Side-chain preferences of a nanobody against a halobacterial Cdc6 C-terminal domain

The site on this Cdc6 C-terminal domain-containing protein from Halobacteria poses a mixed chemical problem. Nonpolar helical side chains lie among many carboxylates, so a binder has to cover a greasy surface while accommodating the charges around it. The structures and effects described here all come from computational models, and none has been checked by experiment.

Target sequence: MQDELESLPTQSQLTLFSLLQLEAEGKTPCKRSDIYERYQLVANLIDTDIVSNRTIHDRISQLRLKGFIKHDERNDGIHGGSYYLYSLDIRQEIVENALQQSNARVSDLFEA

Starting nanobody sequence: QVQLQESGGGLVQAGGSLRLSCATSTHNLSSYSMAWFRQAPGKEREFVAVLLAGYRVADYANSVKNRFTISRDNAKNTVYLQMNSLKPEDTAVYYCAAKANNPNPDSPEVYDNWGQGTQVTVSS

Predicted starting complex, target first:
């Protein structure tokens, strides 16, 4: 599990980091749009390309299939519609440790 | 128990900038979640910005995004709030707060350590 996290493509690791930080802040379960908003701050901090919202959606779907994140469907009636809320599906500490030991750009998102 | 002391407040015209400092007594600043809150007269203390313990990515209240920047300088054991494009509605006493872990960082109730505050007044 930790080795699989460390081998994810960088943009997938940034997506996972974004959800990790939202969860550490007590802001999960959260919408995909919340993850994308955080992702933009994360990508800017380490001066990497910001991929499209569609690409981040695809990364989230792959992370879910791998068992790293989970979603719950919400329906807030006809005015709210249906949407998914996301949270980590593995322990926060496992994600933190794996991302800290990944490539230098991702590890740079953490304090030493 | 970490001690916090804010400075850098003052009177500034709308559109201006100020930098607030929060000197801390810790030598391990990165192990603390560090936040700024503000309180205008007659209002509750409101979240402004946070850097979680161990993280370099900040989070901000929507009202200050793209105008305010929180940072920490571990060598100087100091947290900063750079405030640009100030508006009269930013007028408040600004407080620095610290917590040794990361729960619910937007809520003032979770922080155990507070500074005494520094007044920021933005005139039109």
């Amino acid at each position: 599990m930790q080795d699989e996290l460390e081998s994810l493509p960088t943009q997938s690791q940034l997506t996972l980091f974004s959800l990790l930080q939202l969860e550490a802040e007590g802001k999960t379960p959260c919408k995909r749009s919340d993850i994308y908003e955080r992702y933009q701050l994360v990508a800017n901090l380490i001066d990497t390309d910001i991929v499209s919202n569609r690409t981040i959606h695809d990364r989230i779907s792959q992370l879910r299939l791998k068992g790293f994140i989970k979603h719950d469907e919400r329906n807030d009636g006809i005015h709210g519609g249906s949407y998914y809320l996301y949270s980590l599906d593995i322990r926060q500490e496992i994600v933190e440790n794996a991302l800290q030991q990944s490539n230098a750009r991702v590890s740079d998102l953490f304090e030493a | 128990q970490v001690q916090l002391q804010e400075s850098g407040g003052g009177l500034v015209q709308a559109g201006g900038s100020l930098r607030l400092s929060c000197a801390t007594s810790t030598h391990n600043l990165s192990s603390y979640s560090m936040a700024w809150f503000r309180q205008a007269p007659g209002k509750e203390r409101e979240f402004v910005a946070v850097l979680l313990a161990g993280y370099r990515v900040a989070d901000y209240a929507n009202s200050v995004k793209n105008r305010f920047t929180i940072s920490r300088d571990n060598a100087k054991n100091t947290v900063y709030l750079q405030m640009n494009s100030l508006k009269p509605e930013d007028t408040a006493v600004y407080y620095c707060a610290a917590k040794a872990n990361n729960p619910n960082p937007d809520s003032p109730e979770v922080y155990d350590n507070w500074g005494q505050g520094t007044q920021v007044t933005v005139s039109s």

Residues are numbered sequentially along each chain, without an antibody numbering scheme. In the starting model, the binder's CDR2 residues Tyr55, Arg56 and Val57 cover a patch that includes target Phe17, Leu20, Val42, Leu45, Leu109 and Phe110. CDR3 lies beside target Glu25 and Lys27. Each variant is compared with the reference, the best design up to that point, which is initially the starting nanobody.

Mutating binder Tyr55 to Trp in CDR2 gives a variant that ranks worse. The indole keeps the tyrosine's contacts with target Phe17, Leu20, Gln21, Ala24 and Phe110, but it only rests against target Glu96, where tyrosine makes a hydrogen bond. The larger ring apparently does not compensate for that bond, and Tyr55 stays.

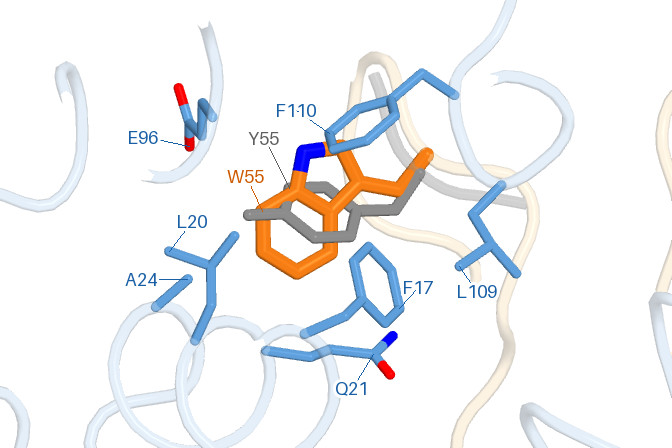
Binder Tyr55 to Trp, with the old side chain in gray, the new one in orange and target residues, including Phe17, Leu20, Glu96 and Phe110, in blue. Here and below, any dashes link polar atoms that lie close in one sampled model; only those that persist from model to model count as bonds in the text.

Pro103 to Arg, in the binder's CDR3, increases predicted affinity. Proline has no consistent target contact, and arginine only grazes target Glu23, Ala24, Glu25 and Gly26. Elsewhere, binder Leu52 trades target Ala24 for Gln21, and binder Val57 reaches target Leu41. No salt bridge forms, so the benefit may come from general attraction to the acidic surface or from these small shifts. The variant becomes the reference.

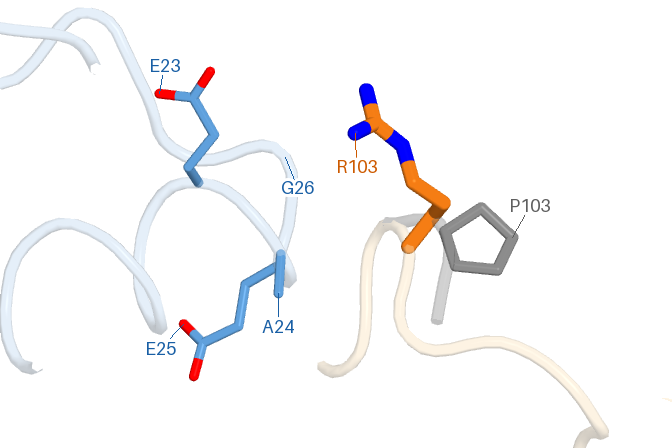
Binder Pro103 to Arg beside target Glu23, Ala24, Glu25 and Gly26.

With Arg56 to Tyr in CDR2 and Arg103 to His in CDR3, the binder scores far below the reference. The model cannot place this variant reliably, so its contacts are unknown. In the reference, Arg56 lies along target residues Asp108 to Glu111, forming a salt bridge with Asp108 and a backbone hydrogen bond with Leu109. Removing two positive charges near an acidic surface is a plausible cause, though their effects cannot be separated. Both arginines are retained.

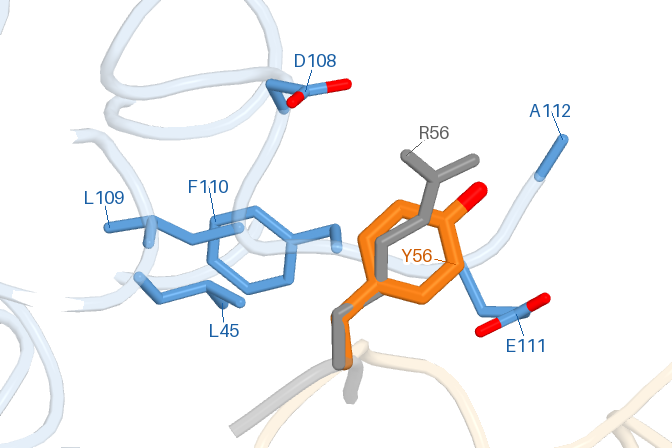
Binder Arg56 to Tyr, with the variant superimposed on the earlier design's pose, near target Asp108, Leu109, Phe110 and Glu111.

Pairing Ser30 to Asn in CDR1 with Val57 to Ile in CDR2 is predicted to diminish binding sharply. Asn30 touches target Glu111 as serine does. Ile57 still meets target Phe17, Val42 and Leu45, but loses the contact with Leu41 and the hydrogen bond from its backbone to Gln21. Binder Tyr55 and Asp59 also lose packing against target Ala24 and Arg38, respectively. The extra methyl group may crowd a snug site, although neither mutation is tested alone. Neither is kept.

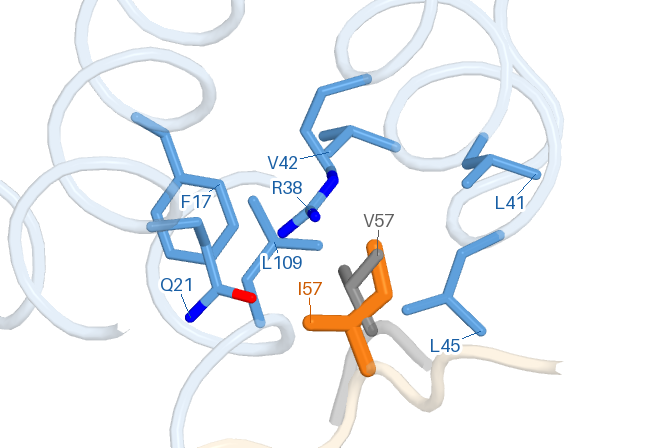
Binder Val57 to Ile among target Phe17, Gln21, Leu41, Val42 and Leu45.

The CDR3 mutation Asn102 to Arg scores above the reference. Asparagine merely brushes target Ala24 and Glu25, whereas arginine lies against Ala24 and forms a salt bridge with target Glu96. Its length and charge seem to suit a carboxylate that the shorter amide does not reach. Arg102 is carried forward.

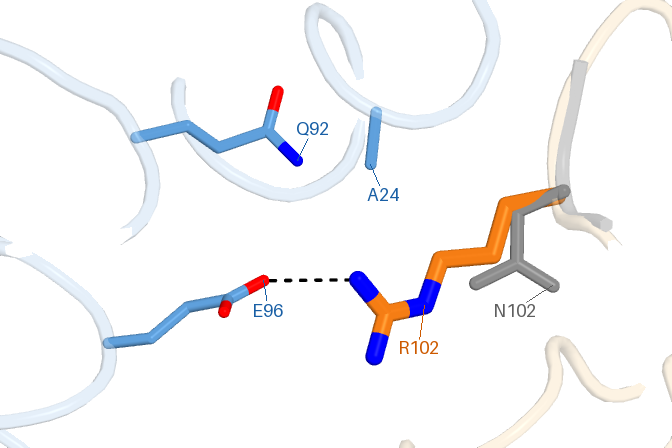
Binder Asn102 to Arg with target Ala24, Gln92 and Glu96.

A variant combining Ala100 to Thr and Val110 to Thr, both in the binder's CDR3, ranks better. Neither position contacts the target consistently before or after, so the contacts do not explain the gain. An effect on loop conformation is possible, and both threonines enter the reference.

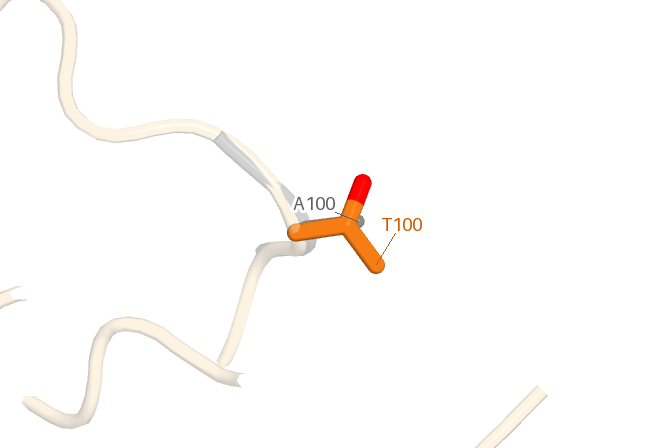
Binder Ala100 to Thr, with no target residue close enough to be drawn.

Predicted affinity decreases steeply when binder Pro105 is mutated to Val in CDR3. Proline sits against target Glu25, which valine hardly reaches. The salt bridge from neighboring binder Asp106 to target Lys27 disappears, as does the contact of binder Leu52 with target Gln21, while binder Asp59 presses against the like-charged Glu25. The proline ring probably holds this part of the loop in shape, and it is retained.

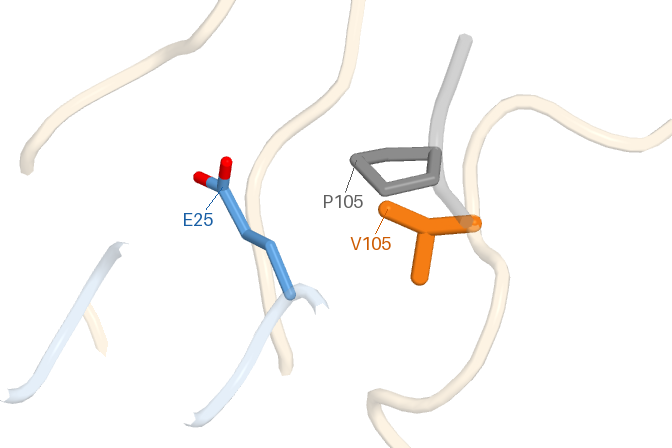
Binder Pro105 to Val next to target Glu25.

Ser107 to Ala, further along the binder's CDR3, leaves the ranking essentially unchanged. Neither residue engages the target consistently, which suggests that the hydroxyl matters little. The reference keeps serine.

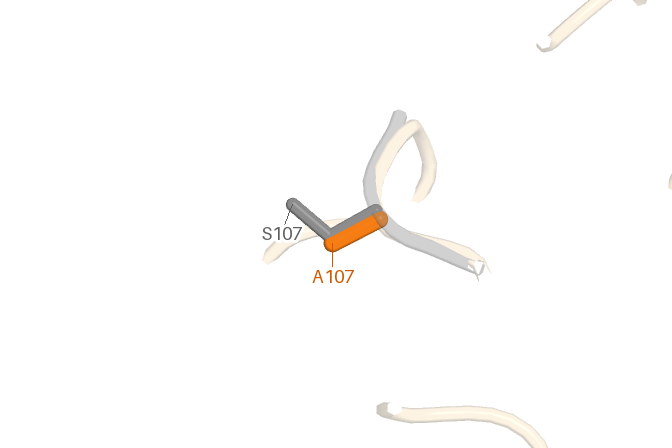
Binder Ser107 to Ala, with no target residue within drawing range.

In CDR1, binder Asn28 to Thr scores about level with the reference. This exchange of small polar residues involves no lasting target contact, and it is not adopted.

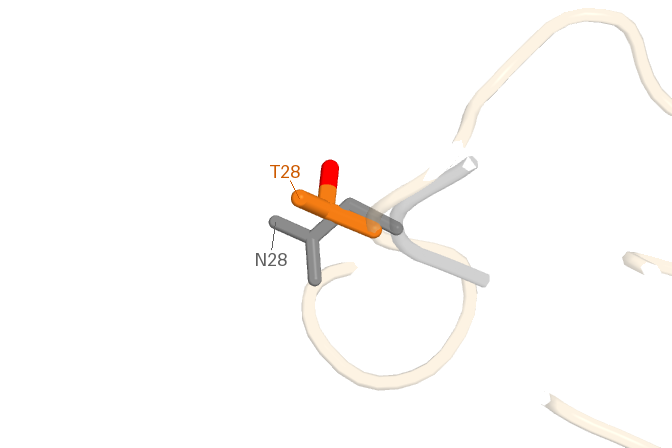
Binder Asn28 to Thr, with no target residue near enough to appear.

When Asn28 to Thr is combined with Asn104 to Gly in CDR3, the binder ranks far worse. The backbone hydrogen bond from position 104 moves from target Glu25 to Ala24. Binder Leu52, Tyr55 and Val57 lose contact with target Gln21, Ala24 and Leu41, respectively, while new contacts appear, including binder Arg103 with target Gln92. Because Thr28 alone is neutral, the glycine is the likely cause, perhaps by letting the loop slip in this sequence context. The reference stands.

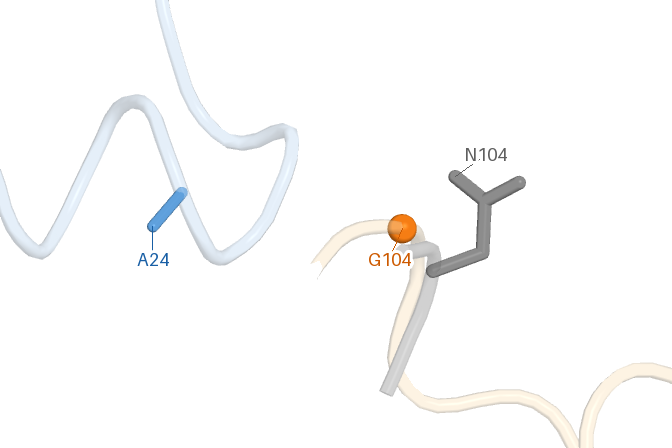
Binder Asn104 to Gly near target Ala24, with the old binder superimposed on the new pose.

Leu52 to Ile in CDR2, together with Arg103 to Lys in CDR3, is predicted to boost binding. Isoleucine keeps the leucine's contacts with target Gln21 and Glu25. Lysine preserves the positive charge and donates a hydrogen bond to the backbone of target Glu23, where arginine only skims the surface. That bond may outweigh the packing that binder Tyr55 loses with target Ala24 and binder Val57 with Gln21, but the gain belongs to the pair. Both mutations are carried forward.

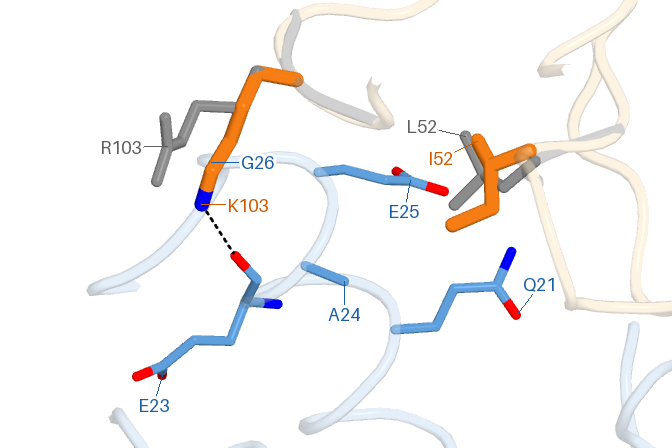
Binder Leu52 to Ile and Arg103 to Lys with target Gln21, Glu23, Ala24 and Glu25.

Mutating binder Ser30 to Thr and Arg102 to Tyr decreases predicted affinity. Thr30 keeps the contact with target Glu111. Tyr102 still covers target Ala24, but a hydrogen bond to Gln92 replaces the salt bridge to Glu96, and binder Lys103 loses its bond to target Glu23. The changes in CDR3 are the more visible explanation, though the threonine may contribute. The variant is set aside.

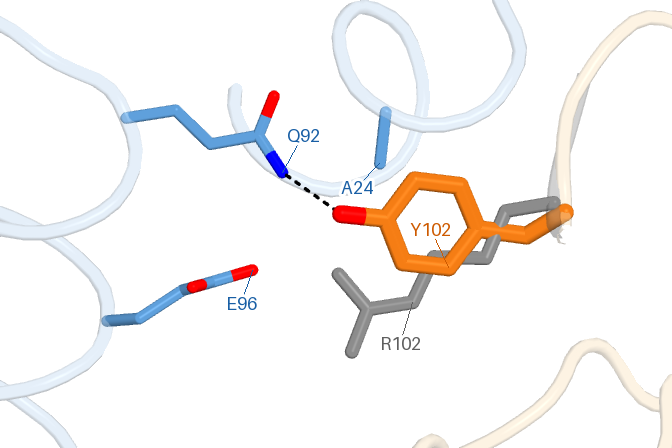
Binder Arg102 to Tyr with target Ala24, Gln92 and Glu96.

Binder Tyr55 to Val scores far below the reference. Valine still touches target Phe17, Gln21 and Phe110, but reaches neither Leu20 nor Glu96. Its neighbors shift too: binder Ile52 and Val57 lose their interactions with target Gln21, and binder Arg56 exchanges target Phe110 for Leu45. Taken with the tryptophan result, this suggests that the position needs both a ring to fill the patch and a hydroxyl placed for Glu96. Tyrosine remains.

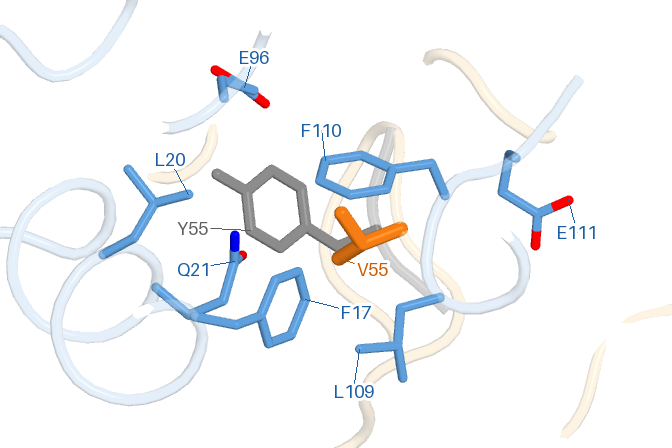
Binder Tyr55 to Val among target Phe17, Leu20, Gln21, Glu96 and Phe110.

The CDR3 pair Arg102 to Asn and Asn104 to Gly makes no appreciable difference to predicted affinity. The salt bridge to target Glu96 is lost, but Gly104 here keeps the backbone hydrogen bond to target Glu25. Binder Tyr55 regains target Ala24, and binder Pro105 gains target Lys27, which may offset the loss. The effects of both positions thus appear to depend on the surrounding sequence. The reference is unchanged.

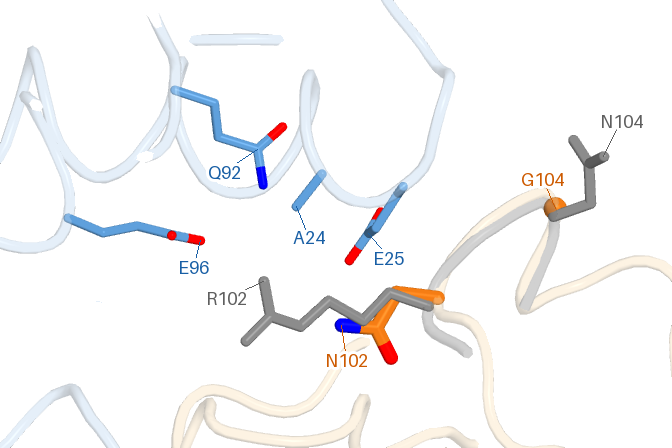
Binder Arg102 to Asn and Asn104 to Gly with target Ala24, Glu25, Gln92 and Glu96.

A binder carrying Ser30 to Gly in CDR1 and Gly54 to His in CDR2 ranks about the same as the reference. Position 30 draws back from target Glu111, while binder Tyr55 adds packing against target Ala24 and Glu96. His54 keeps the glycine's hydrogen bond to Glu111, which joins the two backbones and so may be indifferent to the side chain. Neither mutation is adopted.

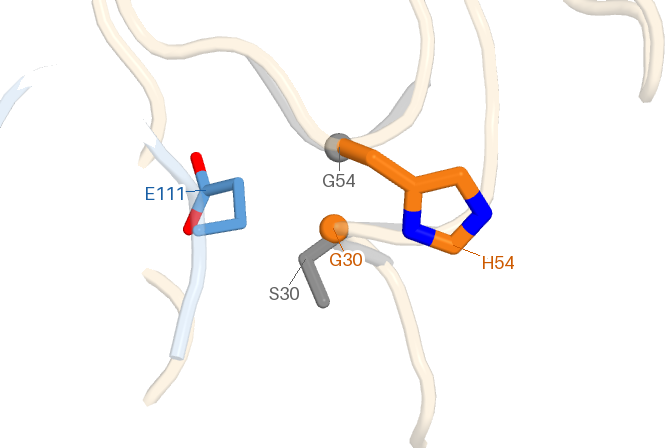
Binder Gly54 to His and Ser30 to Gly beside target Glu111.

Binder Ile52 to Phe with Arg102 to Asn ranks far worse. Phe52 keeps target Glu25 but loses Gln21, and Asn102 gives up the salt bridge to Glu96. Binder Tyr55 also loses target Gln21, while binder Val57 touches that residue without its former hydrogen bond and leaves Leu41. Since Asn102 is tolerated alongside Gly104, the bulky ring is the likelier source of the disruption, although it is not tested alone. The reference is retained.

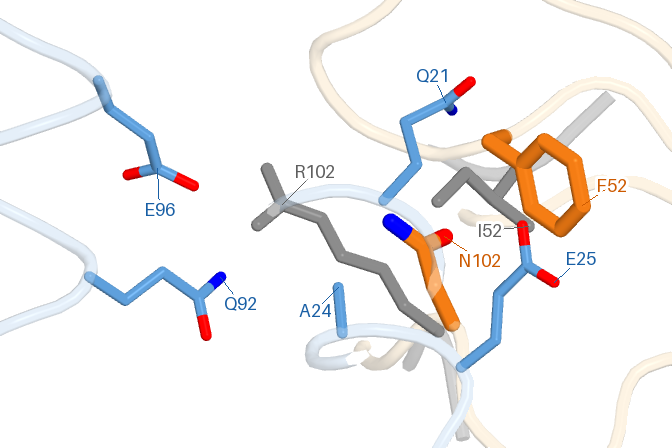
Binder Ile52 to Phe and Arg102 to Asn with target Gln21, Ala24, Glu25 and Glu96.

The best design overall carries Leu52 to Ile, Ala100 to Thr, Asn102 to Arg, Pro103 to Lys and Val110 to Thr. It scores far above the starting nanobody, and its interface is modelled with confidence.

Final nanobody sequence: QVQLQESGGGLVQAGGSLRLSCATSTHNLSSYSMAWFRQAPGKEREFVAVLIAGYRVADYANSVKNRFTISRDNAKNTVYLQMNSLKPEDTAVYYCAAKTNRKNPDSPETYDNWGQGTQVTVSS

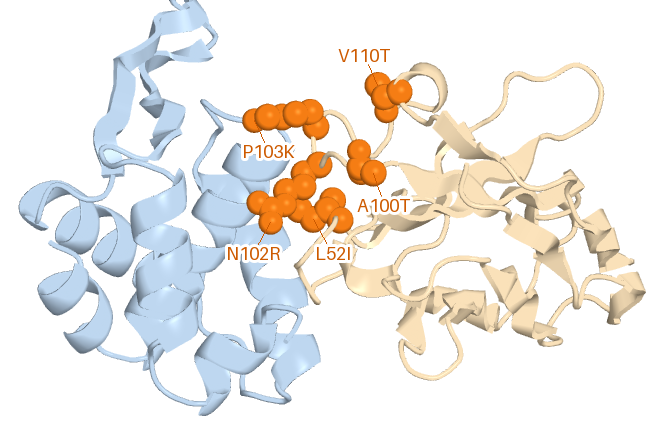
The final complex, with the target in pale blue, the binder in pale orange and the side chains that differ from the start as orange spheres.

For this target, the predictions favor a closely fitted CDR2 bordered by positive charge. Binder position 55 is best served by tyrosine, which covers target Phe17, Leu20 and Phe110 and hydrogen-bonds to Glu96. Compact aliphatic residues suit the positions near target Gln21, with valine at binder 57 and isoleucine or leucine at 52. Binder Arg56 lines the target's acidic tail, where framework Arg72 and Asn74 also engage Glu111. In CDR3, the models favor Arg102 for target Glu96, Lys103 for the Glu23 backbone, and Pro105 to support the salt bridge from Asp106 to target Lys27. Thr100 and Thr110 help as a pair, without an evident contact. Replacing Tyr55 or Pro105 is best avoided, and glycine at 104 is risky. On the less direct evidence of paired mutations, so are added bulk at 52 or 57 and removal of the positive charges at 56 and 103.